Side-chain replacements in an antibody Fv directed at a HicB-like antitoxin

The site on the HicB-like antitoxin domain-containing protein from Hyphomicrobiales posed a problem of mixed chemistry. An antibody had to cover strands, loops and a helical surface on which acidic, nonpolar and basic groups lay close together, while compensating for the water it displaced from the charged ones.

Target sequence: MEYTYQAKLESDPDGGFIVTFPDVPEAITAGENRAEALENAVEALGLALRSYPMRGLPLPMPQQYKDLVEVTVDAWNALKLAVVEAFNEANITKTELAHRLGKKETEARRILDPNYPTKLQTLEQALSVLGKQVVITIKDAA

Starting Fv: VH: QITLKESGPTLVKPTQTLTLTCTVSGFSVSYSFIHWIRQPPGKALEWLGVIISEERKSYNAAFMSRLTITKDNSKNQVVLTMNNMDPVDTATYYCARSYNLLRGPNYWGQGTLVTVSS VL: DIQMTQSPSSLSASVGDRVTITCKASQDVALFLAWYQQKPGKAPKLLIYDIYNRYTGVPDRFSGSGYGTDFTFTISSLQPEDIATYFCQQTLNGRPTFGQGTKLEIK

Backbone model:
Amino acid sequence: MEYTYQAKLESDPDGGFIVTFPDVPEAITAGENRAEALENAVEALGLALRSYPMRGLPLPMPQQYKDLVEVTVDAWNALKLAVVEAFNEANITKTELAHRLGKKETEARRILDPNYPTKLQTLEQALSVLGKQVVITIKDAA
Amino acid sequence: QITLKESGPTLVKPTQTLTLTCTVSGFSVSYSFIHWIRQPPGKALEWLGVIISEERKSYNAAFMSRLTITKDNSKNQVVLTMNNMDPVDTATYYCARSYNLLRGPNYWGQGTLVTVSS
Amino acid sequence: DIQMTQSPSSLSASVGDRVTITCKASQDVALFLAWYQQKPGKAPKLLIYDIYNRYTGVPDRFSGSGYGTDFTFTISSLQPEDIATYFCQQTLNGRPTFGQGTKLEIK
Repeated sequence: MEYTYQAKLESDPDGGFIVTFPDVPEAITAGENRAEALENAVEALGLALRSYPMRGLPLPMPQQYKDLVEVTVDAWNALKLAVVEAFNEANITKTELAHRLGKKETEARRILDPNYPTKLQTLEQALSVLGKQVVITIKDAA
Repeated sequence: QITLKESGPTLVKPTQTLTLTCTVSGFSVSYSFIHWIRQPPGKALEWLGVIISEERKSYNAAFMSRLTITKDNSKNQVVLTMNNMDPVDTATYYCARSYNLLRGPNYWGQGTLVTVSS
Repeated sequence: DIQMTQSPSSLSASVGDRVTITCKASQDVALFLAWYQQKPGKAPKLLIYDIYNRYTGVPDRFSGSGYGTDFTFTISSLQPEDIATYFCQQTLNGRPTFGQGTKLEIK
């Protein structure tokens, strides 16, 4: 599970950028410089992707494009999306997830809510009881 | 400091065309999402449209037949044109900035009241 | 269009009171829900975005919550400067619509 999509940066002589995602049309943002535009793109991508499970839709399939920039969601969005996807794959009830976590159903509902600000440790625990192991890779920033 | 300021006529006669200008500073309209939103006296805010670029615009369906939004990058301005004004179009008109399609504006102009009457 | 319906349309409360305003969407708006404050004669000011998140500089007495179509805005301890009209807004599909507003007055 990796949440990376290619972005198009449209530049202007004044140095600003508009960022679009061919595979995630809802994710449109901008910045006054490349660093700000890419930072906003990470945020816009995470926001847009979290809306797909709320609409009952699978995440868009990332495709490869010539001369576009790869953008990966932040760690919190990646774990939240992974929990939601893993839960759907497990084909269990929210009550069963709550049981596995030793928590109430209302807490399981919050964990599965794409927008609820669940703590990272709790997201990792949810992935563990869903049979997923988190592996973290660190790369140099672009 | 980021600012937006609406300018244009405050009185328009029925059937005339309204032209309002949003002048911004502290950022470039070239890479900004500029919304036009109006508020009739004592009523709810009503979104009119957004321009991101000349190729990327969206209008409220109720107004799209008489509404045009354009950018002038050299003047750092966004222009609203609304044809065939009617007294029900009397409202305070705001321009506002966002930076993300899925979020509402975080910076607003002070607004300008436009009265449509004979 | 997605309709946003607020309750109550107006309300009076005392300084220090907990104030709650609700907003109902005509359909699921996912996470794309914001709250604005508008003081008399002024432009709206963003308070809460993405249902839960306070905008920069917004005091922590302001909070939001909600799920699906039902959203709540709360002022934990009302202050004199909080006299305003409050609006919810949805941005699903990038086509914003606003609630009709709730006028908040001090007793």

All structures were predictions, and every binding outcome was computed from them rather than measured. Residues were numbered sequentially along each chain. Each design was made from the incumbent, the best design up to that point.

The first design combined heavy-chain Y31I and F33W in CDR-H1 and was a far poorer predicted binder. Isoleucine kept the tyrosine's contact with target G16 and added G31 and E32, but tryptophan reached only target I28, where phenylalanine had also met T29. Heavy-chain L101 lost both its packing and its backbone hydrogen bond with target I28, suggesting a disturbance along that strand.

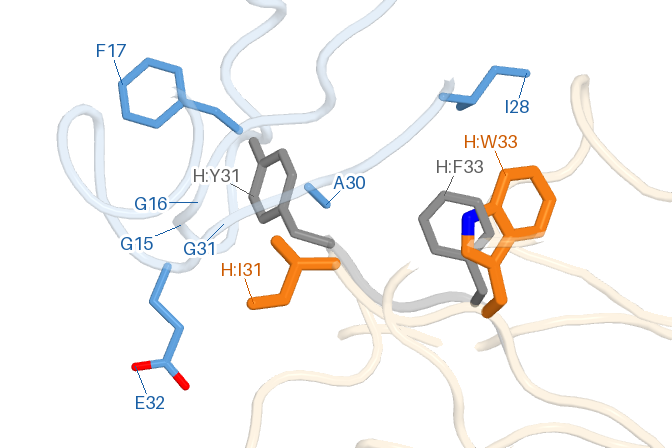
Heavy-chain Y31I and F33W near target G16, I28 and E32, with old side chains gray, new ones orange and target residues blue. Only one of the repeated predictions is pictured each time, with dashes for its possible hydrogen bonds; the text follows the consensus of the predictions, so the two can differ.

Heavy-chain S53F in CDR-H2 with N100F in CDR-H3 left computed binding about the same. Both original residues had only grazed the target, whereas the new rings lay against target I18 and against T29, N40, E43 and A44, respectively. Heavy-chain Y99 lost its contact with target N40 and its hydrogen bond to E43, possibly cancelling the gain.

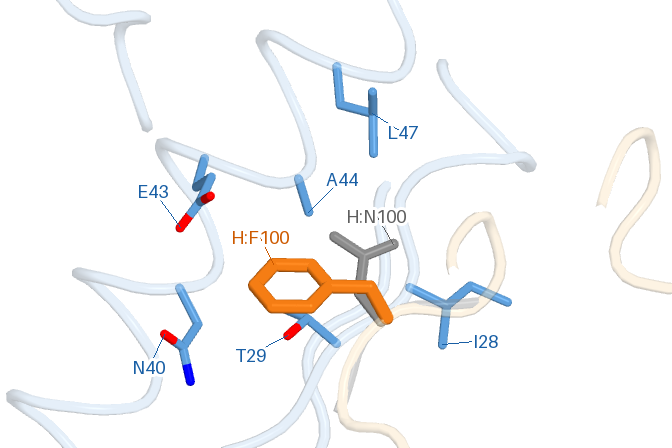
Heavy-chain N100F near target T29, N40, E43 and A44.

With heavy-chain Y31S and R56Y, computed binding went down. Serine contacted target G31 and E32 instead of G16. In CDR-H2, the arginine's salt bridge to target E10 became a tyrosine hydrogen bond, with packing against E10, I18 and T20. Heavy-chain E55 now lay near the like-charged target E10, a plausible penalty, and heavy-chain L101 again lost its backbone bond.

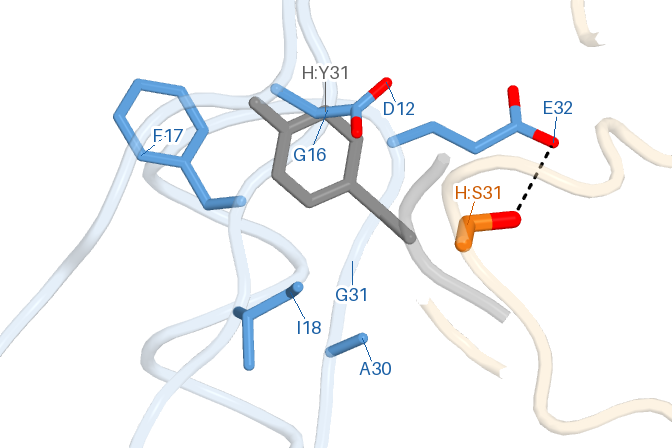
Heavy-chain Y31S near target G16, G31 and E32.

Pairing heavy-chain R103Q in CDR-H3 with light-chain D50F in CDR-L2 was expected to reduce affinity greatly. Arginine had formed a salt bridge with target E43 and rested against L47, while glutamine made no steady contact. Phenylalanine kept the backbone hydrogen bond to target N115 and reached L47, apparently without compensating. The heavy-chain L101 backbone bond also disappeared.

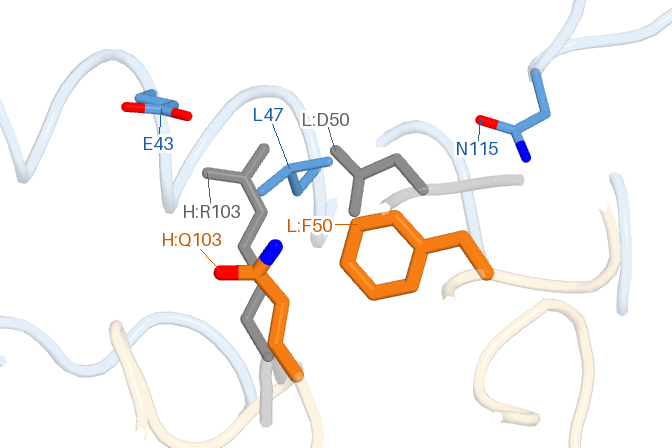
Light-chain D50F and heavy-chain R103Q near target E43, L47 and N115.

Heavy-chain S30R in CDR-H1 gave a poorer predicted binder. Serine had only brushed target D12 and D14, and arginine formed salt bridges with both. The sole loss was between light-chain Y67 and target D113, so the contacts did not readily explain the result.

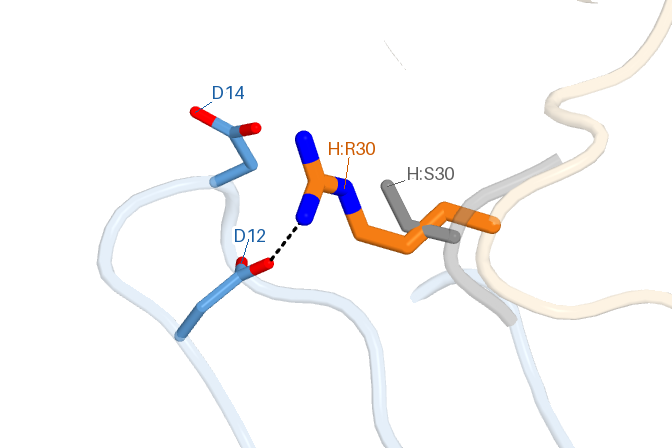
Heavy-chain S30R beside target D12 and D14.

Heavy-chain Y31S alone was expected to enhance affinity, and this design replaced the starting Fv as the incumbent. Serine gave up target G16 for G31 and E32 and hydrogen-bonded to E32, while heavy-chain F33 gained contact with target A30. A short hydroxyl side chain seemed well suited to that carboxylate. The result also implicated heavy-chain R56Y in the earlier pair's decline.

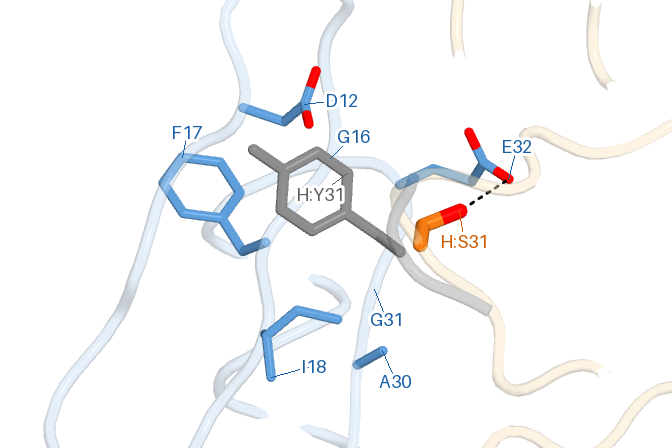
Heavy-chain Y31S near target G16, A30, G31 and E32.

Computed binding went down with heavy-chain R103H. Histidine still touched target L47 but lost the salt bridge to E43, probably because it was shorter than arginine and largely uncharged.

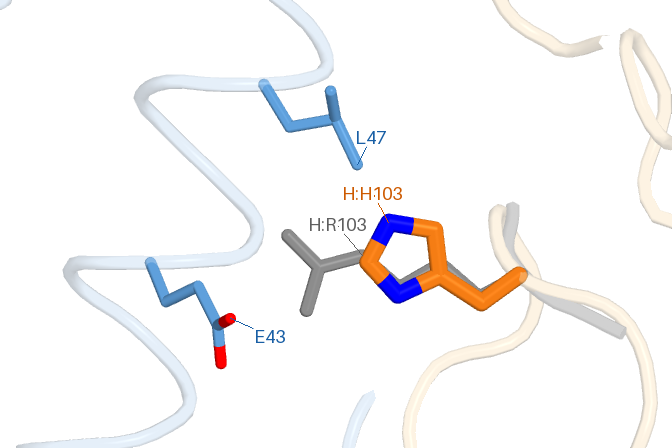
Heavy-chain R103H beside target E43 and L47.

Heavy-chain F27I and S30A, both in CDR-H1, produced a better predicted binder and were carried forward. Isoleucine settled against target E32, which phenylalanine had scarcely reached. In the incumbent, serine had contacted target D12 and hydrogen-bonded to the G15 backbone, and alanine kept only the first interaction. The loop may have fitted more closely, but neither replacement was tested alone.

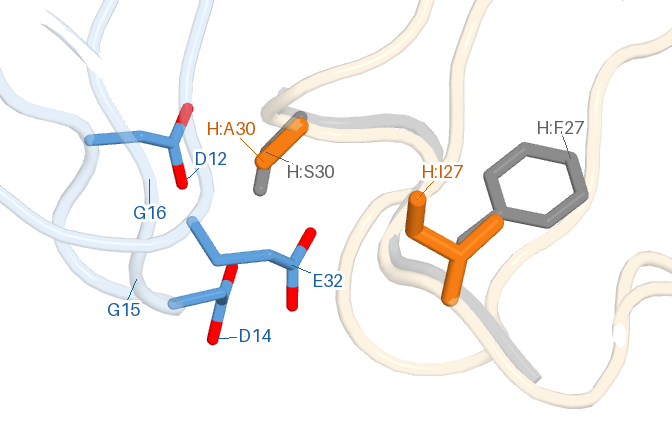
Heavy-chain S30A and F27I near target D12, G15 and E32.

Light-chain V29I in CDR-L1 made no appreciable difference to predicted affinity and was not kept. Neither side chain engaged the target consistently.

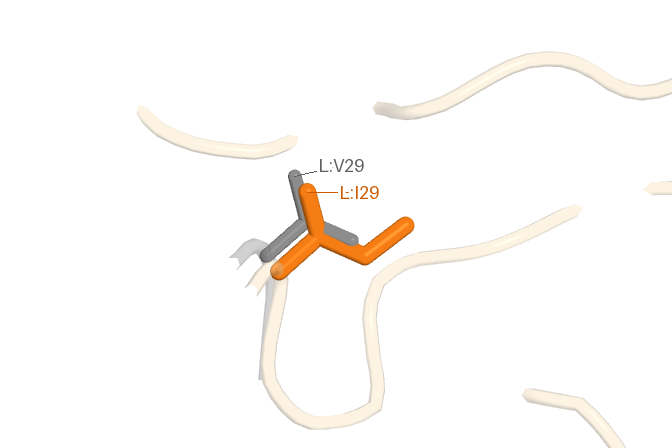
Light-chain V29I, with no target residue close enough to be drawn.

The design carrying light-chain F32W in CDR-L1 and D50T was a poorer predicted binder. Tryptophan added target A48 to the phenylalanine's contacts with L47 and S51. Threonine met target L47, but the backbone hydrogen bond to N115 was lost, and light-chain L31 parted from target L47. These losses may have outweighed the added packing.

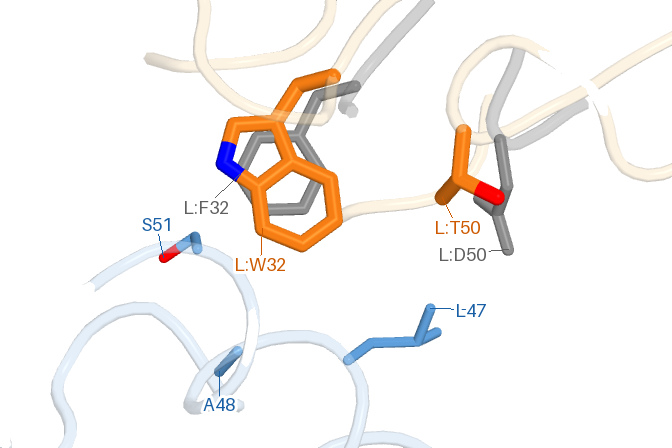
Light-chain F32W and D50T near target L47, A48 and S51.

The heavy-chain reversion S31Y was expected to reduce affinity. Tyrosine regained target G16 and still touched G31 and E32, but lacked the serine's hydrogen bond. Heavy-chain I27 and S28 also lost their interactions with target E32, supporting the inference that serine helped the loop gather around this glutamate.

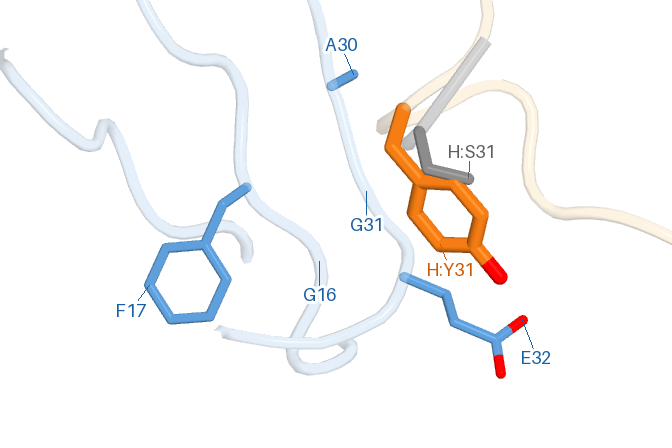
Heavy-chain S31Y near target G16, G31 and E32.

With heavy-chain F33Y and N100I, computed binding went down sharply. Tyrosine retained target T29 but lost I28 and A30, while isoleucine made firmer contact than asparagine had, at target E43 and A44. Heavy-chain S31 lost its hydrogen bond, and heavy-chain L102 separated from target L47 and A48. Either the added hydroxyl or the branched side chain could have displaced its neighbours.

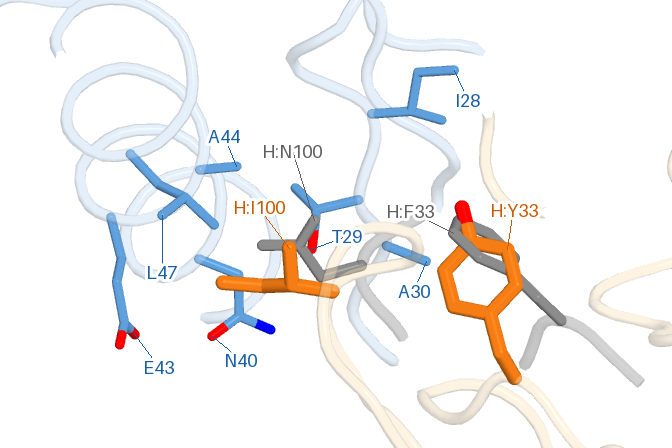
Heavy-chain F33Y and N100I near target I28, T29, A30, E43 and A44.

Heavy-chain I27H with S31N yielded a poorer predicted binder. Histidine added a hydrogen bond to the existing contact with target E32, but asparagine bonded to the target G31 backbone instead of E32. Heavy-chain S28 lost its backbone bond to that glutamate, so the placement of donors appeared to matter more than polarity alone.

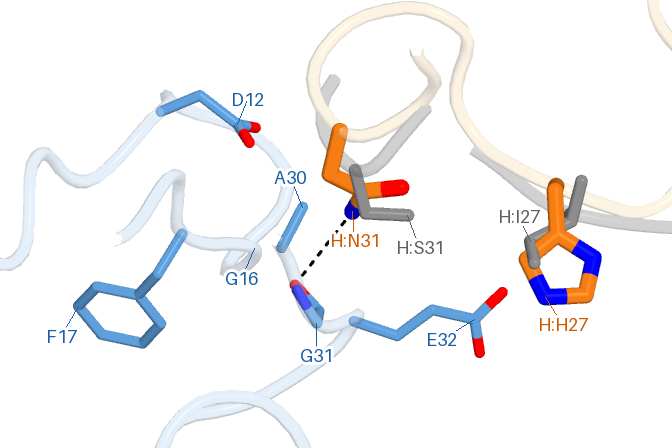
Heavy-chain S31N and I27H near target G31 and E32.

Light-chain Y52T in CDR-L2 and L92D in CDR-L3 sent computed binding up, and both entered the incumbent. Threonine largely relinquished the tyrosine's contact with target N115. Aspartate formed a salt bridge with target R55, which leucine had only skirted, and light-chain D28 gained a salt bridge and a backbone hydrogen bond to the same arginine. Charge pairing was a plausible explanation, although the replacements were not separated.

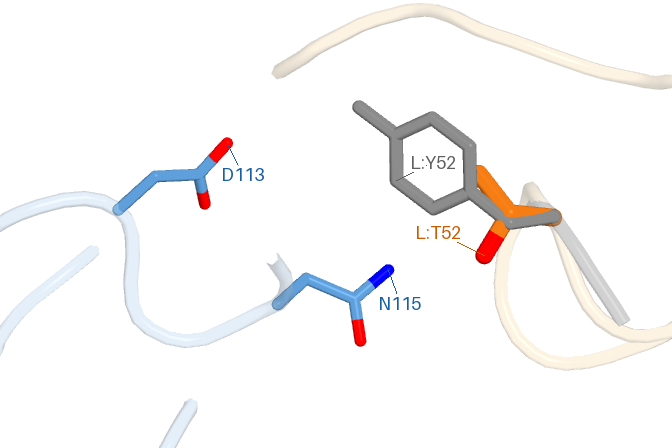
Light-chain Y52T near target D113 and N115.

Heavy-chain R103L with light-chain I51W in CDR-L2 was expected to reduce affinity. Leucine preserved contact with target L47 but could not form the E43 salt bridge. Tryptophan lay against target M54 and N115, where isoleucine had hardly reached N115. Extra packing again seemed not to make up for the missing charge.

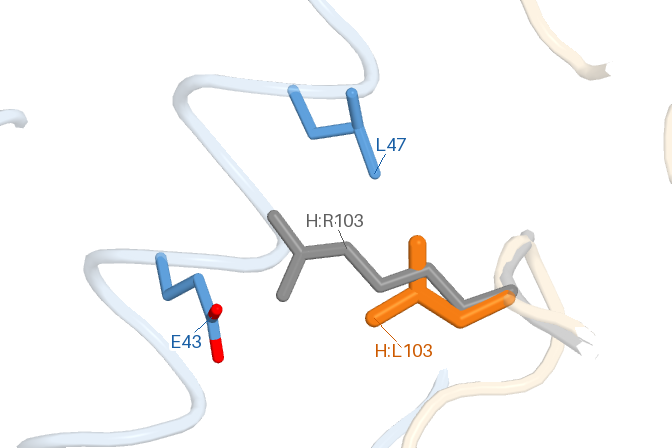
Heavy-chain R103L beside target E43 and L47.

Heavy-chain L101Y in CDR-H3 left predicted affinity essentially unchanged and was not kept. Tyrosine preserved the packing and backbone hydrogen bond with target I28 and added E26, while heavy-chain F33 lost target A30. The main chain may have mattered more here than the side chain.

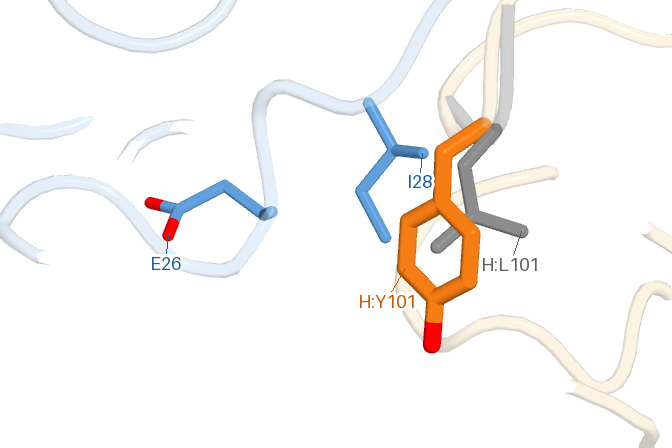
Heavy-chain L101Y beside target E26 and I28.

The best design overall carried heavy-chain F27I, S30A and Y31S with light-chain Y52T and L92D. It was a far better predicted binder than the starting Fv, and its interface was modelled with confidence.

Final Fv: VH: QITLKESGPTLVKPTQTLTLTCTVSGISVASSFIHWIRQPPGKALEWLGVIISEERKSYNAAFMSRLTITKDNSKNQVVLTMNNMDPVDTATYYCARSYNLLRGPNYWGQGTLVTVSS VL: DIQMTQSPSSLSASVGDRVTITCKASQDVALFLAWYQQKPGKAPKLLIYDITNRYTGVPDRFSGSGYGTDFTFTISSLQPEDIATYFCQQTDNGRPTFGQGTKLEIK

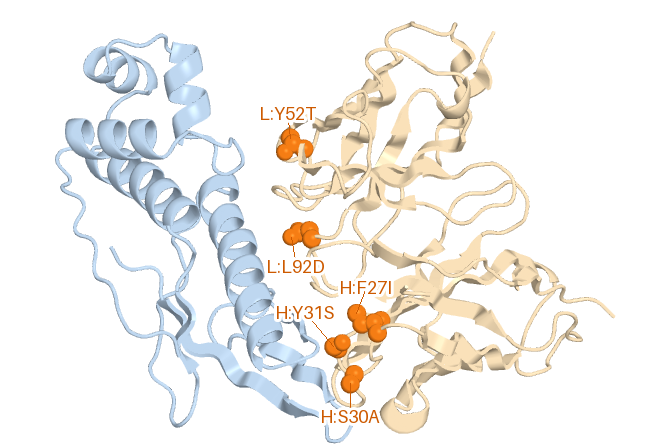
The whole final complex, with the target pale blue, the binder pale orange and side chains that differ from the start as orange spheres.

Taken together, the predictions favored specific charge pairs: heavy-chain R103 with target E43, heavy-chain R56 with target E10, and light-chain D28 and D92 with target R55. In CDR-H1 they favored serine at heavy-chain position 31 as a hydrogen-bond partner for target E32, with isoleucine at heavy-chain 27 and alanine at 30 supported as a pair. Heavy-chain F33, Y99 and L101 held target I28 to A30 through packing and backbone hydrogen bonds, and the nonpolar light-chain L31 and F32 covered target L47 and S51.

The predictions disfavored removing either arginine, adding one at heavy-chain position 30, or restoring tyrosine at 31. Larger rings at heavy-chain 33 or light-chain 32 also accompanied declines, although only in paired replacements. Added bulk generally brought no predicted benefit when it cost an existing salt bridge or hydrogen bond.